The target was a CobQ/CobB/MinD/ParA family nucleotide binding protein from Beijerinckiaceae.

Target sequence: MTARTFVFIVCSLSGRVGKTTAARLLGDYYLASRRDFRGFDTDAHEPDFALRFSERVAIADLNTIQGQMALIDPLLADDGVPKIVDLWHRTLEPFFAVIDNTGFIAEALARGVEPILLYVDDGTPRTAEVTARIAERYPDLRLILVENEIVEREAAPEARPLTAHSFRIGKLDPTLRATIDDPGFSLSRFMLAPPPDMSIVLRAALRDWVWRIFSQFKSFELRMTLSETEHLG

Starting minibinder sequence: SREAIDAVVEAFSRAQAKDSGREDARDFAEATRRLRRRFAGRPSRKMERIIRILEDGAEESMKGDPQPLADRAFERFIELMR

Structure prediction before any mutation:
């Protein structure tokens, strides 16, 4: 029984909203469940996603046709390996121009590949404006809002963004953030086999934080599988 | 059918939470029964296997600690998808 192949496009109009953290968490989610992924990082200046996963994530140069091919061609593979694109905010417009020129969304869907846009909320009205425009222009592109609690905004009313179409990334204590920011630290290895010399307080807190995020990804995969199976059946 | 799928996914999410308890396990079992009834006539072979995994997970959650058993059910789900 073959799972649908996902392509996650992690983006925002704004920098420094934790976009790369979201891409990292998704990559480590797959690794923690002993599955693989292929990644692409469109930021050649500060390619933090590619540096974090140097064997799985390639830098993609959207300024050249060769770079566009090197990104788009693997994204169309229905090979059961999830793809994760960390889309630098300055490459958002060029990326969608490529999407338009190639008919990528329709082609992906026809091949059994599900493109999913993960838009990271920047805490401003621009998020609503941009996501509404994307939804109108690309009605077949699944769009999920990512709410990262490190993004400063007014206390929201209890508009629950954690529906089937949103993810929430909680705040992480600064001590734990410093721990996971170490280039040698792997969230997937931590979840599978936490370091034996790690403080049990820190281990428990980090496990809880990661678990709350990974459980949302698990629920998303269950929903997508049930929805796909219903439509095919 | 979207309602039955939504209910199971929401109940699965709550059953995975660190603070989940027997009420959450009971809710997951109920949502799974609703999903089973939605597809009672002729589920595809894939849907039948998914529903059985969820039913087994719900039963195990009712018998023991819901959180570790939800993890086991998801591992079986991933194995099925591979």
């Amino acid at each position: 029984m073959t799972a649908r192949t996902f392509v996650f496009i992690v983006c925002s109009l704004s920098g420094r909203v934790g976009k790369t953290t979201a891409a990292r968490l998704l990559g480590d989610y797959y690794l923690a469940s002993r599955r693989d992924f292929r990644g692409f990082d469109t930021d050649a200046h500060e390619p933090d996603f590619a540096l974090r996963f140097s064997e799985r994530v390639a830098i993609a140069d959207l300024n050249t046709i060769q770079g566009q091919m090197a990104l788009i061609d693997p994204l169309l593979a229905d090979d059961g390996v999830p793809k994760i694109v960390d889309l630098w905010h300055r490459t958002l417009e060029p990326f969608f121009a490529v999407i338009d020129n190639t008919g990528f969304i329709a082609e992906a869907l026809a091949r059994g590949v599900e493109p999913i846009l993960l838009y990271v909320d920047d805490g401003t009205p621009r998020t609503a404006e941009v996501t509404a425009r994307i939804a109108e222009r690309y009605p077949d592109l699944r769009l999920i809002l990512v709410e990262n609690e490190i993004v400063e905004r007014e206390a929201a009313p209890e508009a629950r963004p954690l529906t089937a179409h949103s993810f929430r990334i909680g705040k992480l204590d600064p001590t734990l953030r410093a721990t996971i920011d170490d280039p040698g630290f792997s969230l997937s290895r931590f979840m599978l086999a936490p370091p034996p010399d790690m403080s049990i307080v820190l281990r428990a807190a980090l496990r809880d934080w990661v678990w709350r995020i990974f459980s949302q990804f698990k629920s998303f995969e269950l929903r997508m599988t049930l929805s796909e199976t219903e439509h095919l059946g | 059918s979207r309602e039955a799928i939504d209910a199971v996914v929401e109940a699965f999410s709550r059953a995975q939470a660190k603070d989940s308890g027997r009420e959450d396990a009971r809710d997951f079992a109920e949502a799974t029964r609703r999903l089973r009834r939605r597809f009672a006539g002729r589920p595809s072979r894939k849907m039948e296997r998914i529903i059985r995994i969820l039913e087994d997970g719900a039963e195990e959650s009712m018998k023991g600690d819901p959180q570790p058993l939800a993890d086991r059910a998801f591992e079986r789900f991933i194995e099925l998808m591979r």

All structures and binding outcomes here were predicted by computer, and none was measured in the lab.

## Mutant 1: I5→H

In predicted binding, the I5→H mutant fell far short of the template, the best design so far and at this point the starting sequence. I5, in the binder's first helix, rested against target residues L226 and E230. With histidine there, no reliable bound arrangement emerged. A polar ring was probably a poor replacement for a compact hydrocarbon side chain beside the target's leucine.

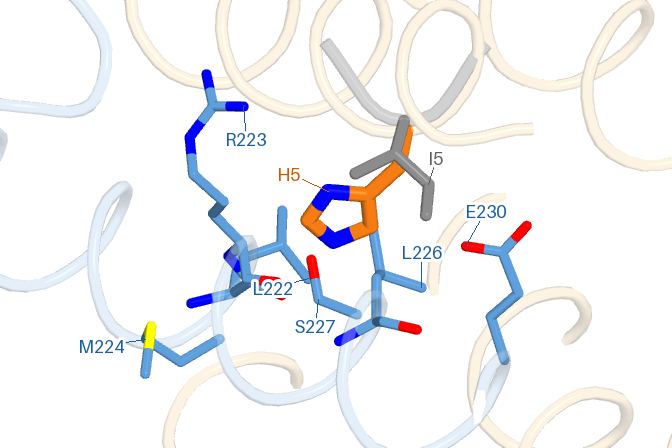
I5→H laid onto the template's pose near target L226 and E230, with the old side chain gray, the new one orange and target residues blue. Each close-up shows one of several predicted models, with close polar atoms joined by dashes; some don't hold up in repeat predictions, and the text doesn't count them.

## Mutant 2: D6→W

The binder bearing D6→W was predicted to engage the target less tightly than the template did. D6, in helix 1, formed a salt bridge with target R223. Tryptophan still lay against that arginine and also reached target H165, but the added surface apparently did not make up for the lost charge pairing.

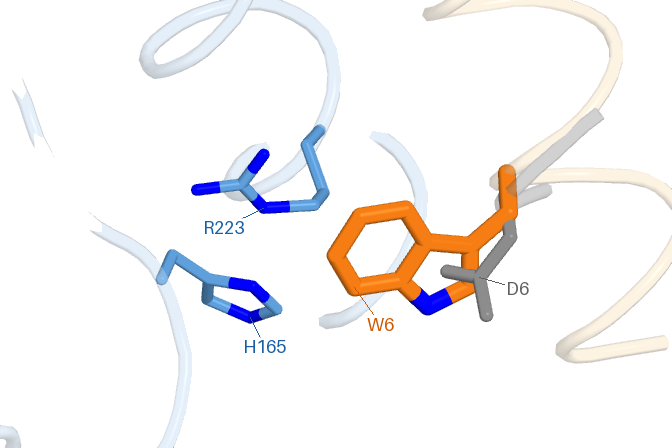
D6→W with target residues H165 and R223.

## Mutant 3: V8→S

V8→S came out as a likely looser binder than the template. V8, in helix 1, only grazed target L222 and L226, and serine made no lasting contact. Binder F12 also lost touch with target K218 and S219, and binder Q16 lost its hydrogen bond to that serine. Small, polar and a weak helix former, serine may have given this stretch less support.

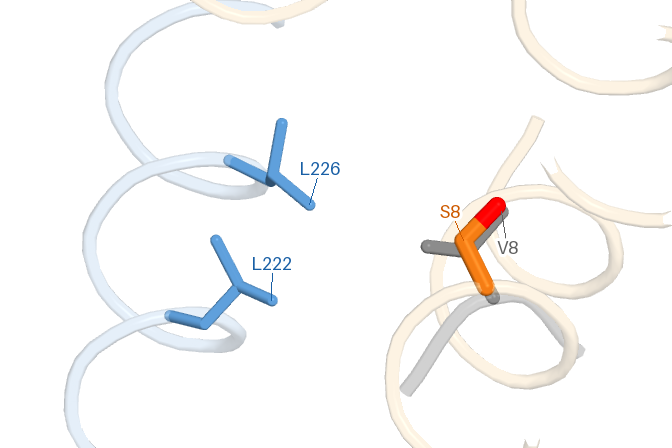
V8→S with target residues L222 and L226.

## Mutant 4: S1→N

In the presence of S1→N, predicted binding appeared essentially unaffected. The binder's N-terminal serine had hydrogen-bonded to target E230, whereas asparagine simply sat against it. Binder F12 also slipped away from target S219. A hydrogen bond at a flexible chain end, competing with water, was probably worth little.

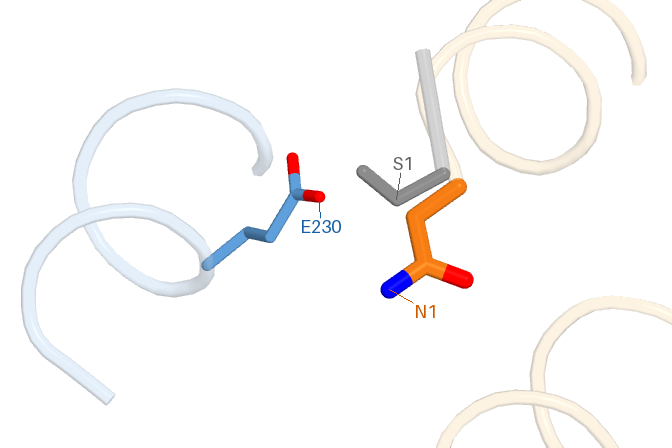
S1→N with target residue E230.

## Mutant 5: I78→M

The prediction for I78→M was that it would probably compromise binding. Both side chains met target R35 from helix 4, though binder F12 lost its contacts with target K218 and S219. Methionine's flexible chain may have cost more to hold in place than branched isoleucine, but the contacts offered no clear explanation.

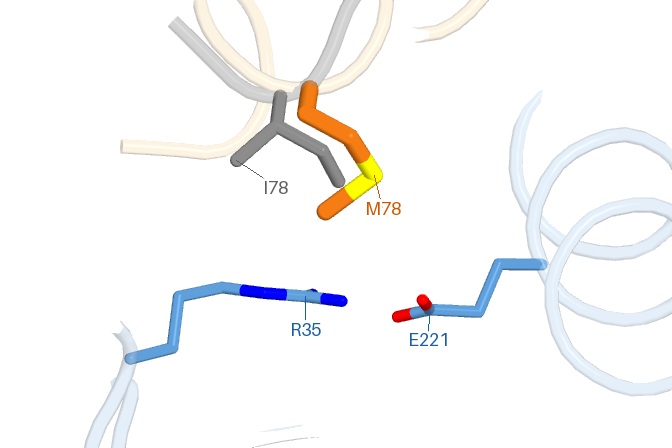
I78→M with target residues R35 and E221.

## Mutant 6: F74→H

The F74→H mutant's modelled binding paralleled the template's. F74, in helix 4, leaned on target K218. Histidine kept that contact and also met target Y29, forming a hydrogen bond with it. Either flat ring seemed able to cover the lysine's hydrocarbon stem. With no clear gain from the new bond, the template kept phenylalanine.

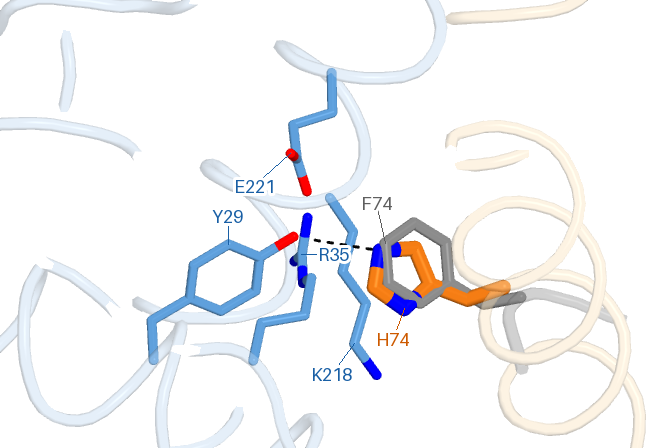
F74→H with target residues Y29, R35, K218 and E221.

## Mutant 7: F12→K

With F12→K, the binder was expected to hold the target far less tightly than the template did. F12 reached from helix 1 to target K218, S219 and L222, and the lysine version could not be placed on the target with confidence. The likely problem was twofold: a broad nonpolar surface disappeared beside the target's leucine, and a positive charge arrived near its lysine.

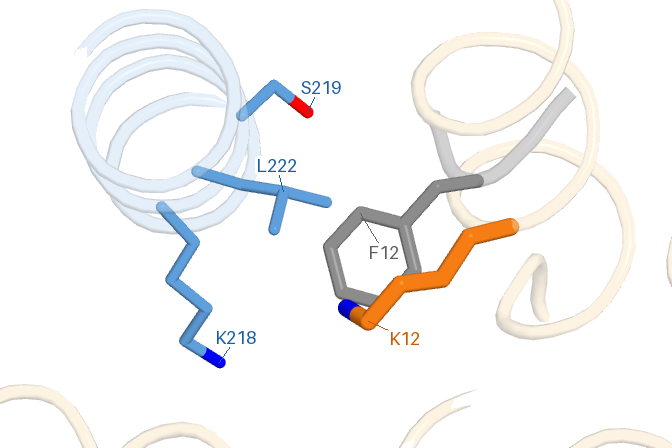
F12→K with target residues K218, S219 and L222.

## Mutant 8: K18→P

K18→P gave a binder likely on par with the template. K18, in the loop after helix 1, only brushed target D208, while proline settled against target W211. Meanwhile, binder F12 lost contact with target K218 and S219, and binder S13 lost its hydrogen bond to the latter. The gain and losses may have offset each other, and the substitution was not kept.

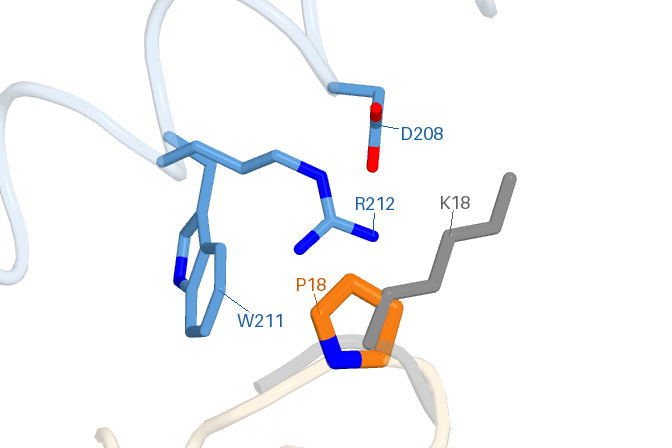
K18→P with target residues D208, W211 and R212.

## Mutant 9: F77→R

With F77→R present, computed binding appeared diminished. F77, in helix 4, nestled against target E221, L222 and T225. Arginine touched target W211 instead, suggesting a shifted pose. Binder D71 switched its salt bridge from target K218 to R207, binder I50 picked up target L226, and binder F12 and I78 lost target S219 and R35, respectively. The phenyl ring had probably helped to hold helix 4 in register.

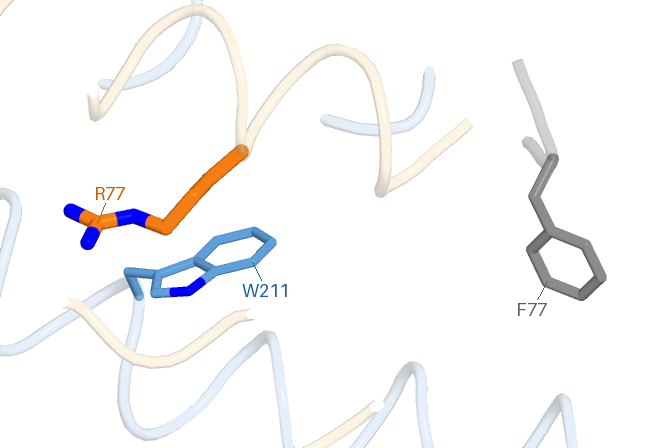
F77→R with target residue W211, the old binder laid onto the new pose.

## Mutant 10: Q16→W

Making Q16→W would probably weaken binding, according to the prediction. Q16, late in helix 1, touched target S215 and hydrogen-bonded to target S219. Tryptophan gave up that bond and lay against target S215 and K218, while binder F12 lost target K218 and S219. The bulky indole may have crowded the phenylalanine one helical turn away.

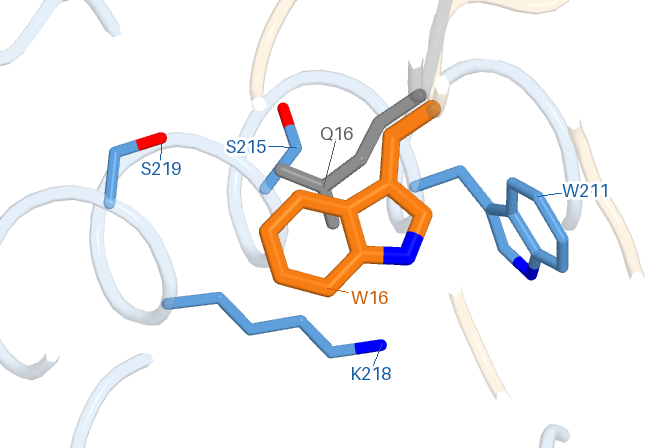
Q16→W with target residues W211, S215, K218 and S219.

## Mutant 11: K46→Y

The K46→Y mutant roughly matched the template in predicted binding. K46, in helix 3, contacted target M1 and T229, and tyrosine retained only the methionine. Neither the positive charge nor the threonine contact seemed essential, and the template stayed as it was.

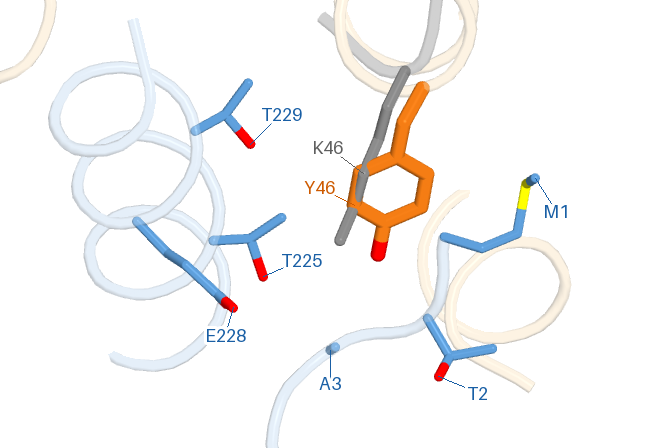
K46→Y with nearby target residues, including M1 and T229.

## Mutant 12: I5→W

The binder carrying I5→W was modelled as engaging the target much less tightly than the template. Isoleucine had fitted against target L226 and E230, but tryptophan, like histidine before it, yielded no trustworthy complex. Since a largely nonpolar ring also fared badly, this position probably depended on size and shape as well as hydrophobicity.

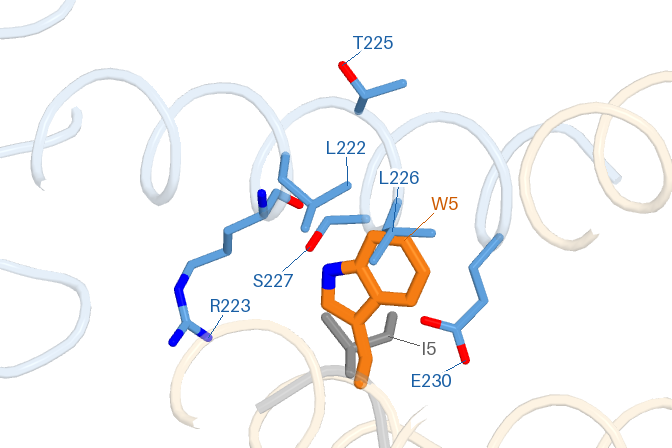
I5→W laid onto the template's pose, with target residues including L222, L226 and E230.

## Mutant 13: R82→V

R82→V registered as likely to bind about as well as the template. Neither residue held a stable target contact from the binder's C-terminus, which may explain the tolerance. Binder F12 lost target K218 and S219, and binder S13 lost its hydrogen bond to that serine, at no evident cost. Arginine stayed.

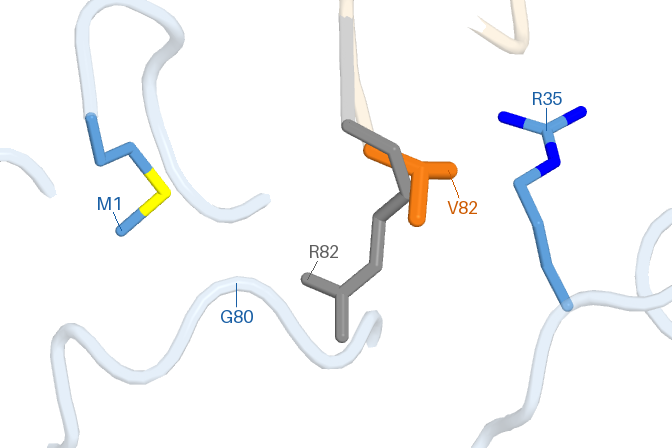
R82→V with target residues M1, R35 and G80.

## Mutant 14: S61→M

In the presence of S61→M, predicted binding appeared greatly enhanced, and this mutant became the template. The contacts did not explain why. Neither serine nor methionine at this helix 3 position made steady contact with the target, and binder F12 even lost target K218 and S219. Methionine favors helices and offers more nonpolar surface, so it may have steadied the binder's own fold.

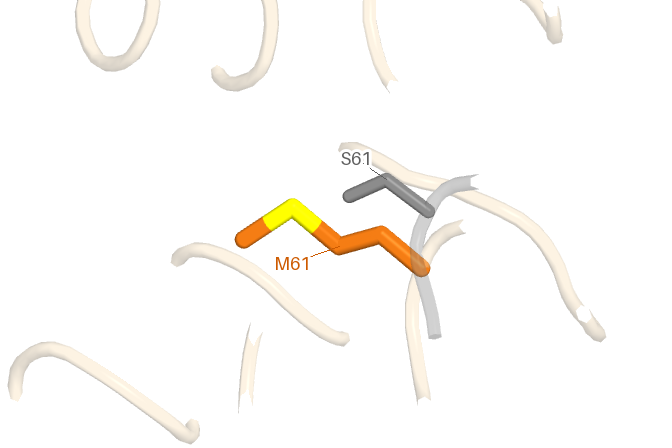
S61→M, with no target residue close enough to be drawn.

## Mutant 15: I78→M

Added to the template that now carried M61, I78→M was predicted to compromise binding severely. Methionine again preserved isoleucine's contact with target R35, but this time a salt bridge between binder R38 and target E230 disappeared. Setbacks on both backgrounds suggested that isoleucine's branched shape mattered beyond simply reaching the target's arginine.

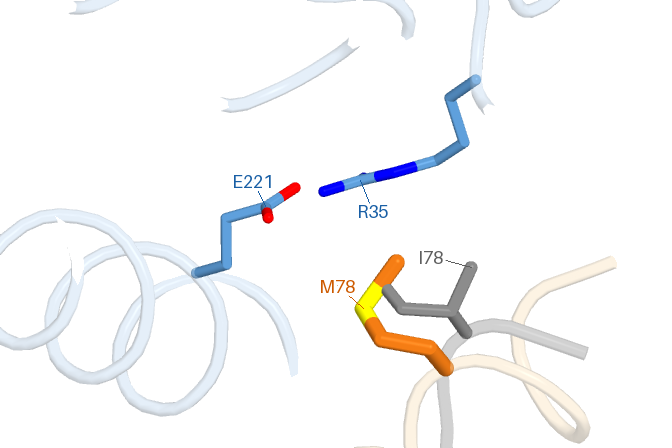
I78→M beside target residues R35 and E221.

## Mutant 16: F74→Q

The F74→Q mutant's computed binding lagged far behind the template's. Here F74 lay against target K218 and E221. Glutamine touched target W211 and K218 and hydrogen-bonded to the lysine, but left the glutamate.

Elsewhere, binder F12 and I50 gained target K218 and T225, respectively, while binder R38, Q67 and M81 lost target E230, W211 and A3. Given that histidine had been tolerated on the earlier template, the missing ring was a likelier cause than polarity alone.

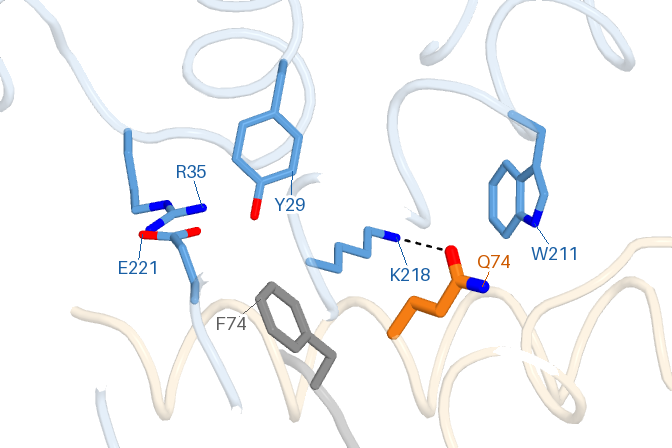
F74→Q with target residues including W211, K218 and E221.

## Mutant 17: Q16→L

The binder bearing Q16→L was predicted to grip the target more tightly than the template did, and the substitution was carried forward. On this background, Q16 touched target W211, S215 and K218 and hydrogen-bonded to target S219. Leucine kept the packing, dropped that bond and gained a backbone hydrogen bond with target W211.

Binder F12 regained target K218 and S219, and binder D71 met target W211, although binder M81 lost target A3. Leucine plausibly supplied nonpolar surface without the crowding suspected for tryptophan.

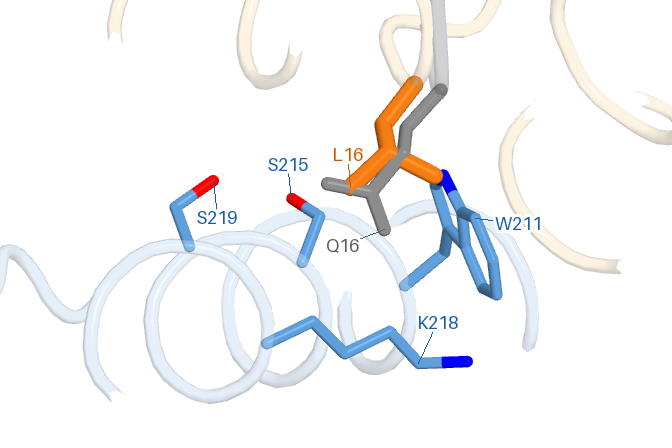
Q16→L with target residues W211, S215, K218 and S219.

## Mutant 18: R82→M

R82→M left the binder likely level with the template and was not adopted. On this background, the terminal arginine hydrogen-bonded to the backbone of target R34, whereas methionine rested against target R35. Together with the valine result, this suggested that the last side chain contributed little.

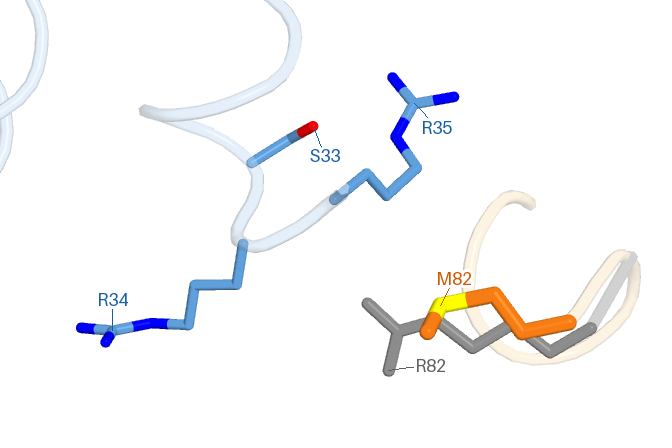
R82→M with target residues S33, R34 and R35.

## The final design

The best design was Q16→L + S61→M, with a confidently modelled interface and far better predicted binding than the start.

Final sequence: SREAIDAVVEAFSRALAKDSGREDARDFAEATRRLRRRFAGRPSRKMERIIRILEDGAEEMMKGDPQPLADRAFERFIELMR

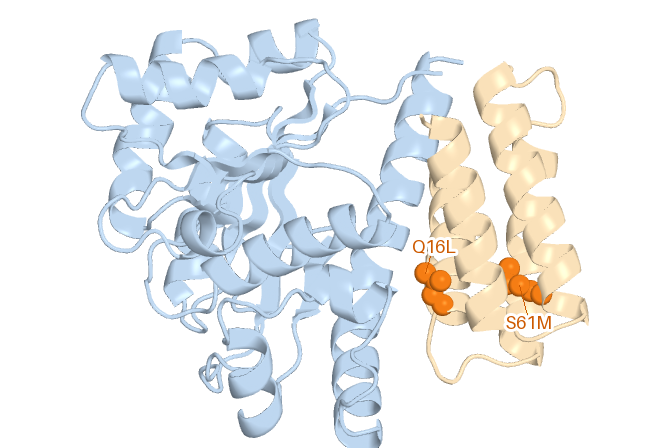
The whole final complex, with the target pale blue, the binder pale orange and the side chains of Q16→L + S61→M as orange spheres.

## What this target wanted

The predictions favored a binder that laid helices 1 and 4 along the target's helical stretch from W211 to E230. On helix 1, that meant a compact, branched I5 against target L226, an acidic D6 paired with target R223, and an aromatic F12 beside target L222. Position 16 did best with a medium-sized nonpolar leucine near target W211. On helix 4, they favored a flat ring at 74 over target K218, phenylalanine at 77 against target E221, L222 and T225, and isoleucine at 78 beside target R35.

Binder positions with little or no target contact mattered too, with valine at 8 and methionine at 61 both preferred to serine. Positions 1, 18, 46 and 82 tolerated the substitutions tried.

The predictions argued against rings at binder position 5, tryptophan at 6 or 16, positive charges at 12 or 77, glutamine at 74 and methionine at 78. Overall, they rewarded well-fitted nonpolar side chains more consistently than extra hydrogen bonds.